# Reshaping a nanobody against YoeB

The target is the mRNA interferase YoeB from Lactobacillaceae.

Target sequence: MFNVKERRILKKHIKNLKSASLYKTYRKIHNKLETDPLIRTHHFELLAKRGVKPPVYSKRISQDNRIVYSVDLKSKEVIIFSAWWHYSSGNQSLIHNKI

Starting nanobody, numbered sequentially: QVQLQESGGGLVQAGGSLRLSCAASGRTFSKLSMGWFRQAPGKEREFVTAILFVPDFTNYADSVKGRFTISRDNAKNTAYLQMNSLKPEDTAVYYCAGQNFKLIEKASEVKYWGQGTQVTVSS

Co-folded model of the target and the binder:
């Protein structure tokens, strides 16, 4: 089992996911990260390995939103950095369809 | 499509500083991982630095580590390269680079290139 930690910004991301009816999908992926964070589901992708420790991956929540997380296999720790479209306005996030 | 345009290049004395900007046009900057490459005359284009679309994940070539800093401002659709303690060997054309999601590690991974901006460091 992995210890999954969410960065502080995820409080805001989770509010947005709930408003977009994507929170159930987020929780499904979150629960999977506790058991097998490297399983190749939900469009699993390695985002960064060189110069970044531990490695960073993503899984898709929707066409426009990805959960971005690191996996430390030695400490059995997962850190979730982002789960929502980054928008600096602070009040509302836009979901953009893939072009 | 994404179009990238560099600015801020020029002539500077050794030990000086310069800040490059890369403005992106198009719809998806917040999904775009950004990077900088450079090419000196007669040499291959080489990796300088990259930043992931999620902030605070960066990578630097050993030759620039500690002197150069990549950053991004998603509100302005712009990536920046702050270059400090410049040396004559930093003289090159600097190219902004973009890729959807993945951190750029080499030129073959780049999806979008800028036109380049000249940086010349005199002794």

Every structure here is predicted, and every effect comes from comparing computed interfaces rather than from measurement.

## CDR2 and the target's strands

What happens to binding with Val54→Ile and Pro55→Gly, where CDR2's Val54 rests on target Val68 and Ser82 and Pro55 has no stable contact? Predicted binding increases, making this the best design so far. Ile54 meets target Val68 and Trp85, Gly55 stays free, and binder Leu52 eases off target Leu47. The larger isoleucine may fill the hydrophobic surface better, though either replacement could be responsible.

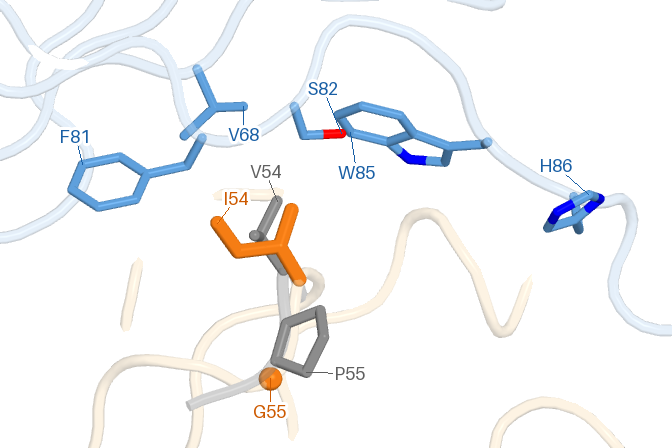
Val54→Ile and Pro55→Gly near target Val68, Ser82 and Trp85, with old side chains gray, new ones orange and target residues blue. Dashes in these pictures mark polar contacts in a single prediction; the discussion ignores those that don't recur across predictions.

Are Leu52→His and Phe53→Leu tolerated, given that Leu52 grazes target Leu47 and Val56 while Phe53 lies against target Leu47, Val68 and Trp85? No, predicted affinity falls sharply, and no reliable pose emerges. A polar group and a lost aromatic ring plausibly suit this greasy patch poorly.

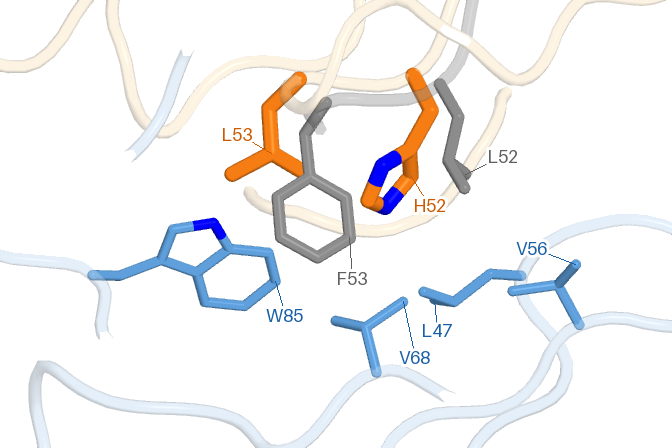
Leu52→His and Phe53→Leu beside target Leu47, Val56, Val68 and Trp85.

## The loops around target Leu47 and Trp85

What do Phe29→Glu and Leu103→Pro do to affinity? Phe29 in CDR1 has no steady partner, while Leu103 in CDR3 touches target Ala48 and hydrogen-bonds to target Leu47, backbone to backbone. The pair greatly reduces predicted affinity, leaving the pose uncertain. Proline lacks an amide hydrogen and could disrupt that pairing, although Glu29 may also hurt.

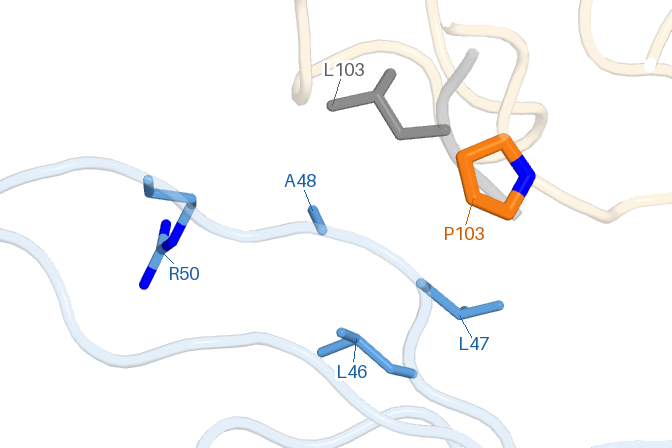
Leu103→Pro beside target Leu46, Leu47, Ala48 and Arg50.

Which way does binding move with Lys31→Ser and Phe53→Ala, which replace a salt bridge to target Asp64 and the ring on target Leu47, Val68 and Trp85? Predicted binding goes down. Ser31 touches target Tyr87, and Ala53 keeps only Trp85. Binder Leu52 and Phe101 gain contacts, but apparently too little to compensate.

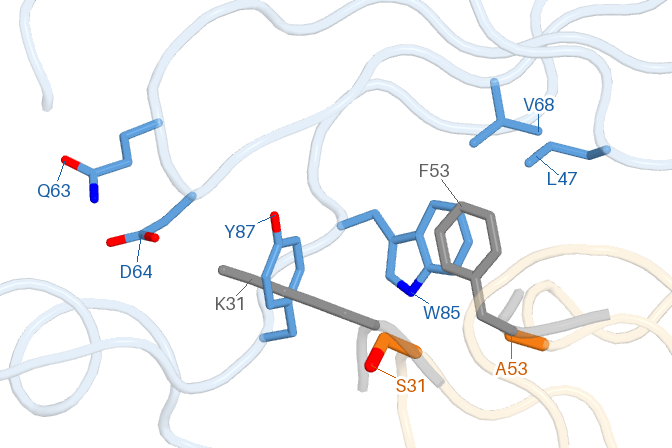
Lys31→Ser and Phe53→Ala with target Leu47, Asp64, Val68, Trp85 and Tyr87.

Do Leu52→Lys and Asp56→Asn make a weaker binder, when Leu52 skims target Leu47 and Val56 and Asp56 forms a salt bridge with target Arg7? Yes, a much weaker one is predicted, with no dependable pose. Putting charge beside hydrophobic residues and neutralizing the salt bridge could both be costly.

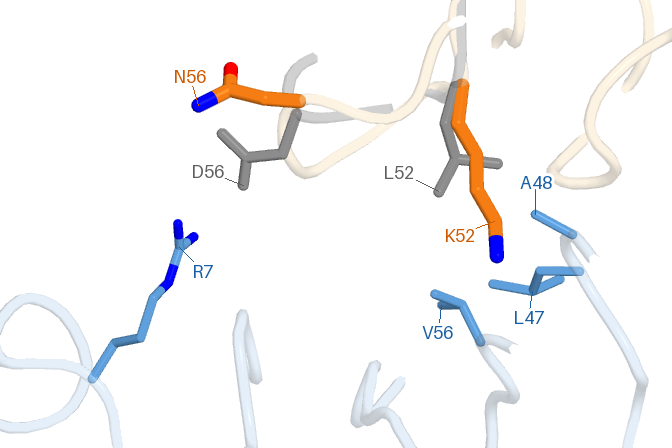
Leu52→Lys and Asp56→Asn, laid onto the earlier pose, near target Arg7, Leu47 and Val56.

Suppose we introduce Arg27→Ile and Leu52→Gly, where Arg27 brushes target Tyr87 and Ser88 and Leu52 brushes target Leu47 and Val56: what happens? Predicted binding decreases steeply, and the binder finds no convincing placement. Such light contacts hardly explain this, though glycine might loosen CDR2.

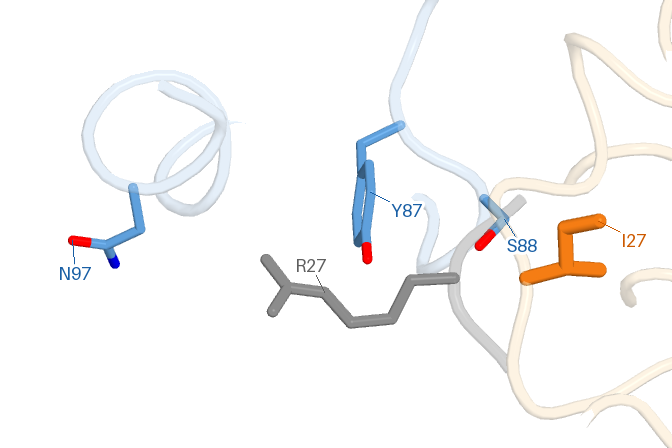
Arg27→Ile, laid onto the earlier pose, near target Tyr87, Ser88 and Asn97.

Can the same two lightly touching positions take Arg27→Gly and Leu52→Phe? No, some predicted affinity is lost. Gly27 has no lasting contact, while Phe52 settles against target Leu47, Ala48 and Val56. Binder Lys31 and Phe101 gain contacts too, but Lys31 loses target Asp64 and Ile54 leaves target Trp85. The bigger ring may disturb its neighbors' fit.

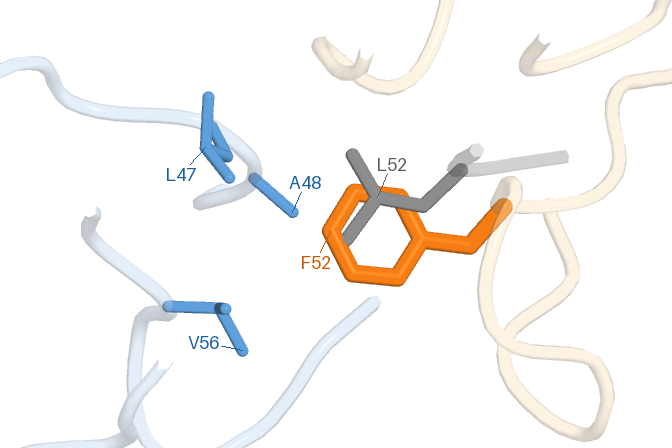
Leu52→Phe against target Leu47, Ala48 and Val56.

## The surface around target Val68 and Arg66

How do Ile54→Glu and Phe101→Leu affect affinity, with Ile54 sitting on target Val68 and Trp85 and CDR3's Phe101 on target Arg66? They reduce predicted affinity drastically, and the pose is unresolved. Burying a carboxylate among nonpolar groups is a likely penalty, though Leu101 may contribute.

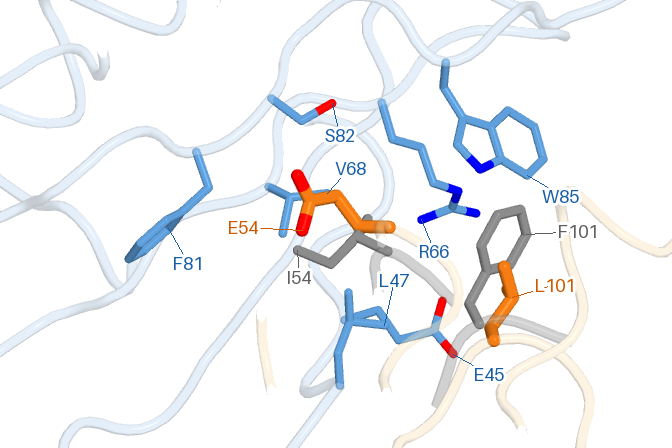
Ile54→Glu and Phe101→Leu with target Leu47, Arg66, Val68 and Trp85.

In which direction do Thr28→Gln, Ile54→Tyr and Thr58→Ser move binding, given that only Ile54 has steady partners, target Val68 and Trp85? Far downward in the prediction, with no trustworthy pose. Tyrosine may be too bulky here, but it is not tested alone.

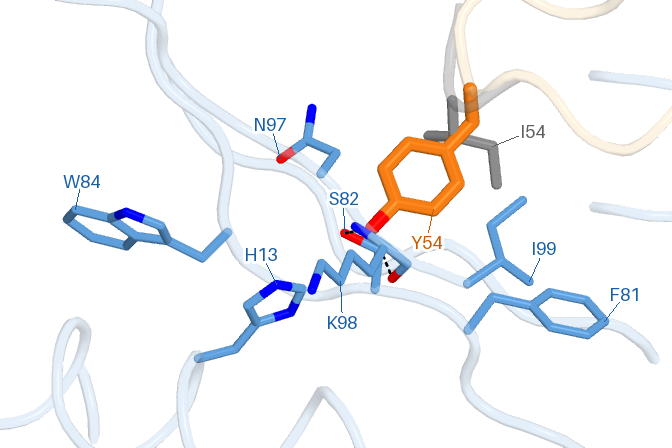
Ile54→Tyr near target Phe81, Ser82, Trp84 and Ile99.

Do Ser30→Ala, Leu52→Ile and Phe53→Trp weaken the binder? Ser30 touches target Trp85 and hydrogen-bonds to it through the backbone, Leu52 grazes target Leu47 and Val56, and Phe53 covers target Leu47, Val68 and Trp85. Yes, predicted binding is far weaker, and no clear pose forms. The new side chains are all hydrophobic, so shape may matter as much as greasiness.

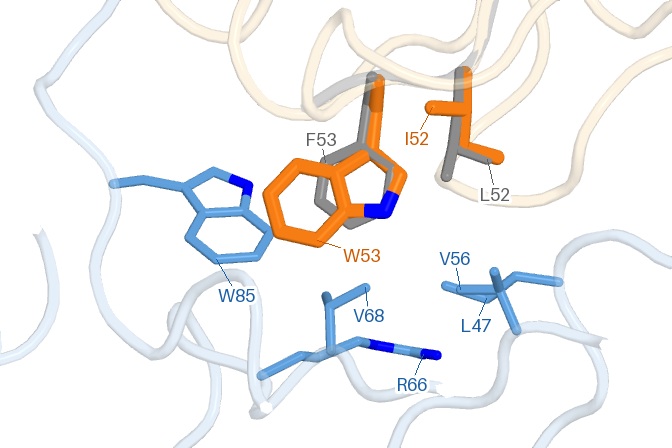
Leu52→Ile and Phe53→Trp, laid onto the earlier pose, with target Leu47, Val56, Val68 and Trp85.

## CDR3 and target residues 47 to 50

What follows from Phe101→Met and Glu105→Val, whose original side chains lean on target Arg66 and Arg50 respectively? Predicted binding decreases. In a shifted pose, Met101 reaches target Leu47, Arg66 and Trp85, Val105 has no steady partner, and binder Lys31 trades target Asp64 for Trp85. Removing an acid beside a basic target loop may be the cost.

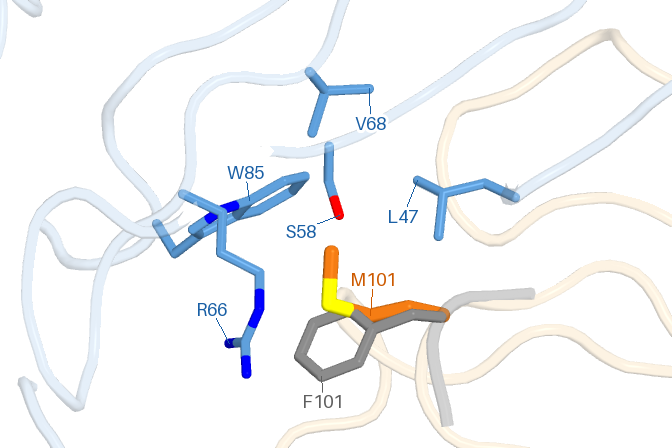
Phe101→Met among target Leu47, Arg66, Val68 and Trp85.

Is affinity preserved with Thr28→Ile, Thr58→Ile and Leu103→Val, where neither threonine has a stable contact and Leu103 holds target Leu47's backbone and Ala48? No, predicted affinity drops. Val103 keeps both interactions, Ile28 gains target Tyr87 and Ile58 stays free, so the contacts do not explain the loss.

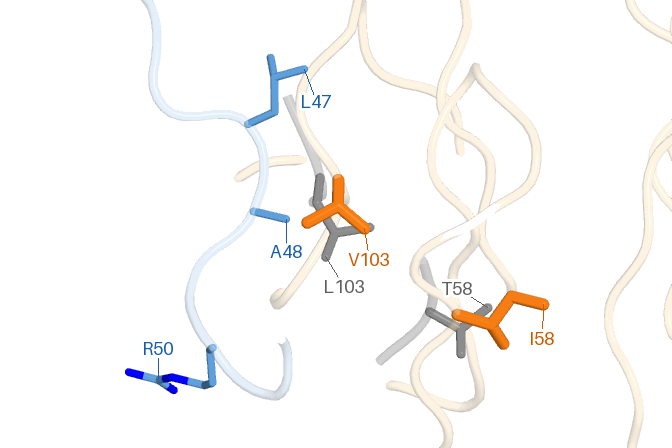
Leu103→Val and Thr58→Ile, with target Leu47, Ala48 and Arg50.

## CDR2 from target Trp85 to Val56

What do Phe53→Pro, Gly55→Pro and Ala107→Glu do, when only Phe53 has firm contacts, with target Leu47, Val68 and Trp85? They lower predicted affinity. The binder moves, Pro55 meets target Phe81, and neither Pro53 nor Glu107 finds a partner. Binder Ser30 loses its hydrogen bond and Lys31 its salt bridge. The missing ring is a likely cause.

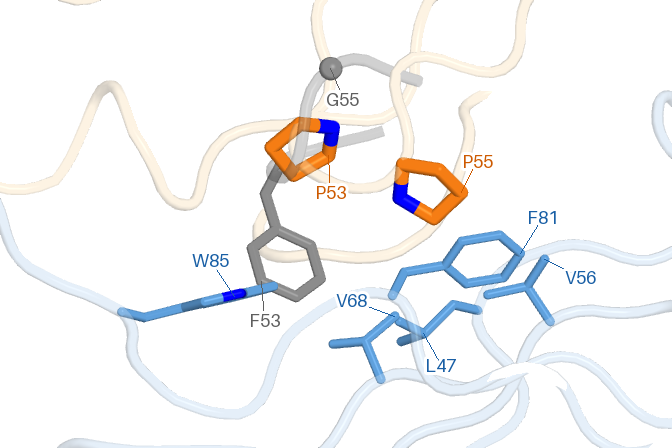
Phe53→Pro and Gly55→Pro near target Leu47, Val68, Phe81 and Trp85.

Where does binding go with Phe53→Gly and Phe101→Leu, which remove that same ring and the one on target Arg66? Predicted binding deteriorates. The pose shifts, Gly53 makes no steady contact, and Leu101 lands on target Trp85. Binder Leu52 gains target Leu47, while Lys31 swaps target Asp64 for Trp85. Smaller side chains probably leave this surface poorly covered.

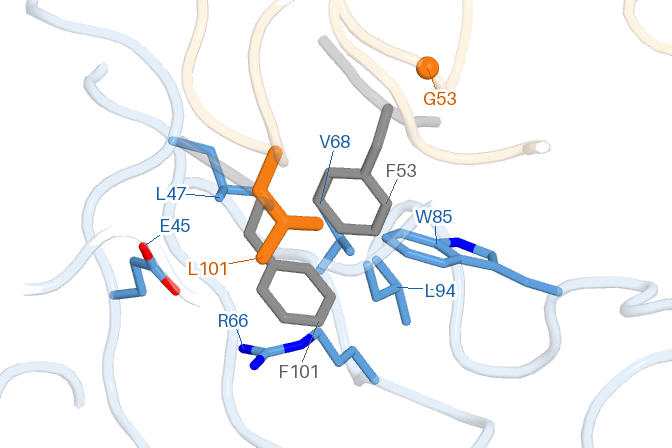
Phe53→Gly and Phe101→Leu with target Leu47, Arg66, Val68 and Trp85.

Do Gly55→Pro and Phe57→Tyr make a weaker binder, where Gly55 has no steady partner and Phe57 rests on target Val52, Val56 and Phe81? No, a stronger one is predicted, and it becomes the best design so far. In a shifted pose, the restored Pro55 covers target Val56 and Phe81. Tyr57 lies along target Lys53, Pro54 and Val56 and hydrogen-bonds to Pro54's backbone, which phenylalanine's side chain cannot do.

Binder Leu52 also settles onto target Leu47 and Val56, Ile54 leaves target Trp85, and Lys31 exchanges its salt bridge for contact with Trp85. The added hydrogen bond and packing probably help, though the two replacements cannot be separated.

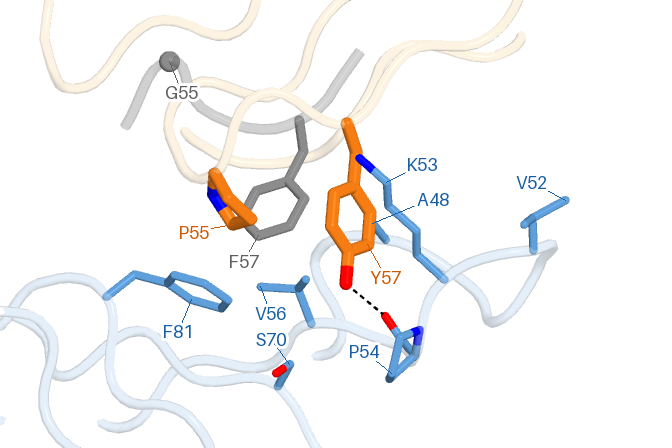
Gly55→Pro and Phe57→Tyr against target Lys53, Pro54, Val56 and Phe81.

## The target's strands and flanking loops

What happens on introducing Thr28→Asp and Leu103→Asn, with Thr28 skimming target His86 and Tyr87 and Leu103 engaging target Leu47's backbone and Ala48? Predicted binding decreases sharply. Asp28 just grazes target Trp85 and His86, and Asn103 loses the hydrogen bond and most of the packing. Binder Ile54 leaves target Ser82, and Lys102 leaves target Leu47. A polar residue at 103 may fail to seat the backbone.

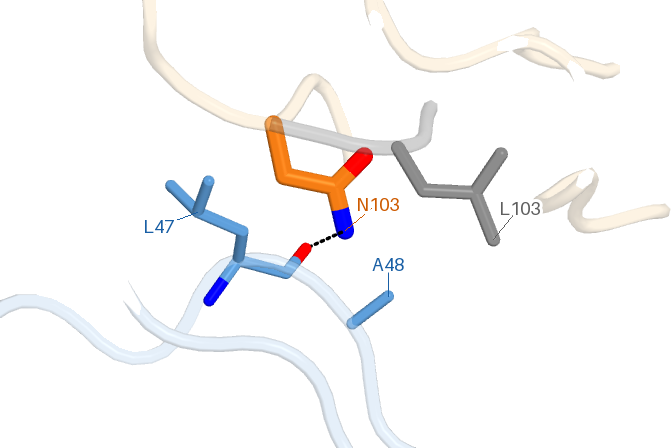
Leu103→Asn beside target Leu47 and Ala48.

Are Tyr57→Glu and Phe101→Trp tolerated, given Tyr57's hold on target Lys53, Pro54 and Val56 and Phe101's on target Arg66? No, the predicted loss is large. Glu57 touches target Arg50 and forms a salt bridge with Lys53, while Trp101 meets target Arg66 and Trp85. But the pose moves, costing binder Leu52 and Ile54 contacts and Glu105 its salt bridge with target Lys49. A new charge pair seems a poor substitute for tyrosine's fit, though Trp101 may share the blame.

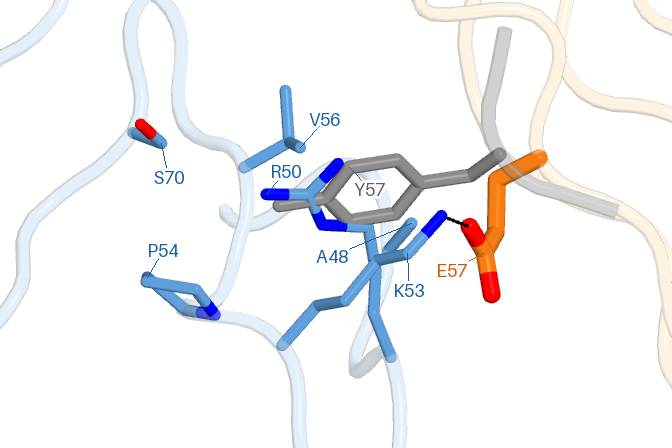
Tyr57→Glu near target Arg50, Lys53, Pro54 and Val56.

What do Thr28→Val and Ile54→Tyr do to affinity, with Thr28 brushing target His86 and Tyr87 and Ile54 now on target Phe81 and Ser82? They cut predicted affinity heavily. Val28 grazes Tyr87 and Tyr54 keeps both partners, but the binder shifts, pulling its Phe53 off target Val68 and its Lys102 off target Leu47. Again, tyrosine looks too large.

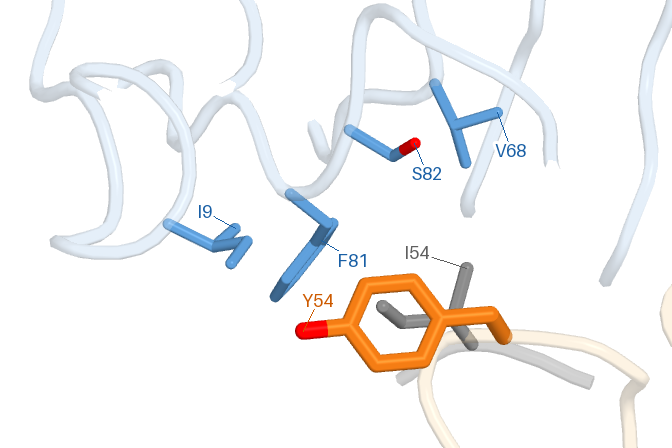
Ile54→Tyr beside target Val68, Phe81 and Ser82.

Which way does binding go with Thr28→Ser, Phe101→Met and Ala107→Glu, where Thr28 skims target His86 and Tyr87, Phe101 rests on target Arg66, and Ala107 has no stable contact? Predicted binding goes up, and all three are kept. Ser28 grazes Tyr87, Glu107 stays free, and Met101 spans target Leu47 and Arg66 as the pose shifts and binder Phe53 leaves target Leu47 and Val68. Flexible methionine may fit well, but it also appears in a losing candidate alongside Val105, so its benefit is unproven.

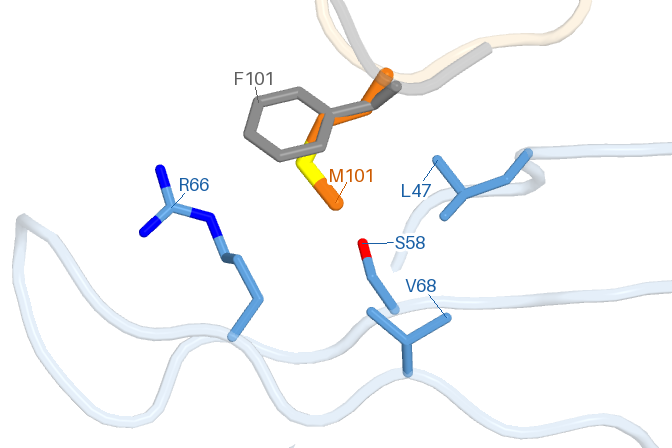
Phe101→Met with target Leu47, Ser58, Arg66 and Val68.

## What YoeB wants from a binder

That last candidate is the best overall, with a confidently modelled interface and far better predicted binding than the start. It carries Thr28→Ser, Val54→Ile, Phe57→Tyr, Phe101→Met and Ala107→Glu.

Final sequence: QVQLQESGGGLVQAGGSLRLSCAASGRSFSKLSMGWFRQAPGKEREFVTAILFIPDYTNYADSVKGRFTISRDNAKNTAYLQMNSLKPEDTAVYYCAGQNMKLIEKESEVKYWGQGTQVTVSS

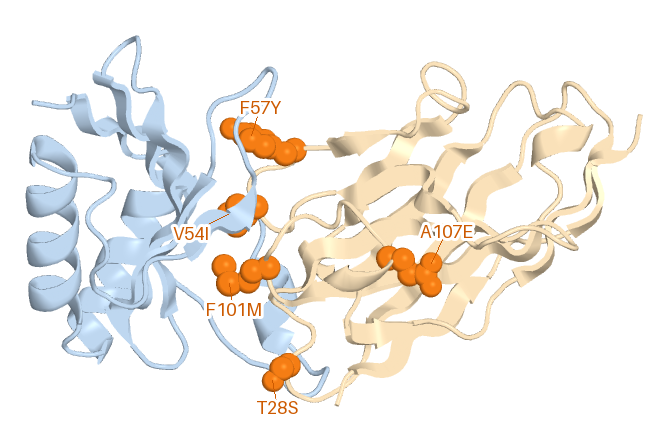
The final complex, with the target pale blue, the binder pale orange and side chains that differ from the start as orange spheres.

The predictions favor a closely fitted hydrophobic CDR2: Leu52 on target Leu47 and Val56, Phe53 on Trp85, a medium-sized Ile54 among Val68, Phe81, Ser82 and Ile99, and Pro55 on Val56 and Phe81. Binder Tyr57 adds a ring that can also hydrogen-bond to target Pro54's backbone.

In CDR3, they favor a nonpolar residue such as Met101 across target Leu47 and Arg66, Leu103 pairing with target Leu47's backbone, and an acidic Glu105 near target Lys49. In CDR1, Lys31 lies on target Trp85 and Tyr87 and hydrogen-bonds to Asp64's backbone, its original salt bridge apparently dispensable.

They argue against replacing binder Leu52 or Phe53, putting charge or a large ring at 54, trading Tyr57 for an acid, or placing proline or a polar residue at 103. Because every candidate combines replacements, these preferences remain inferences.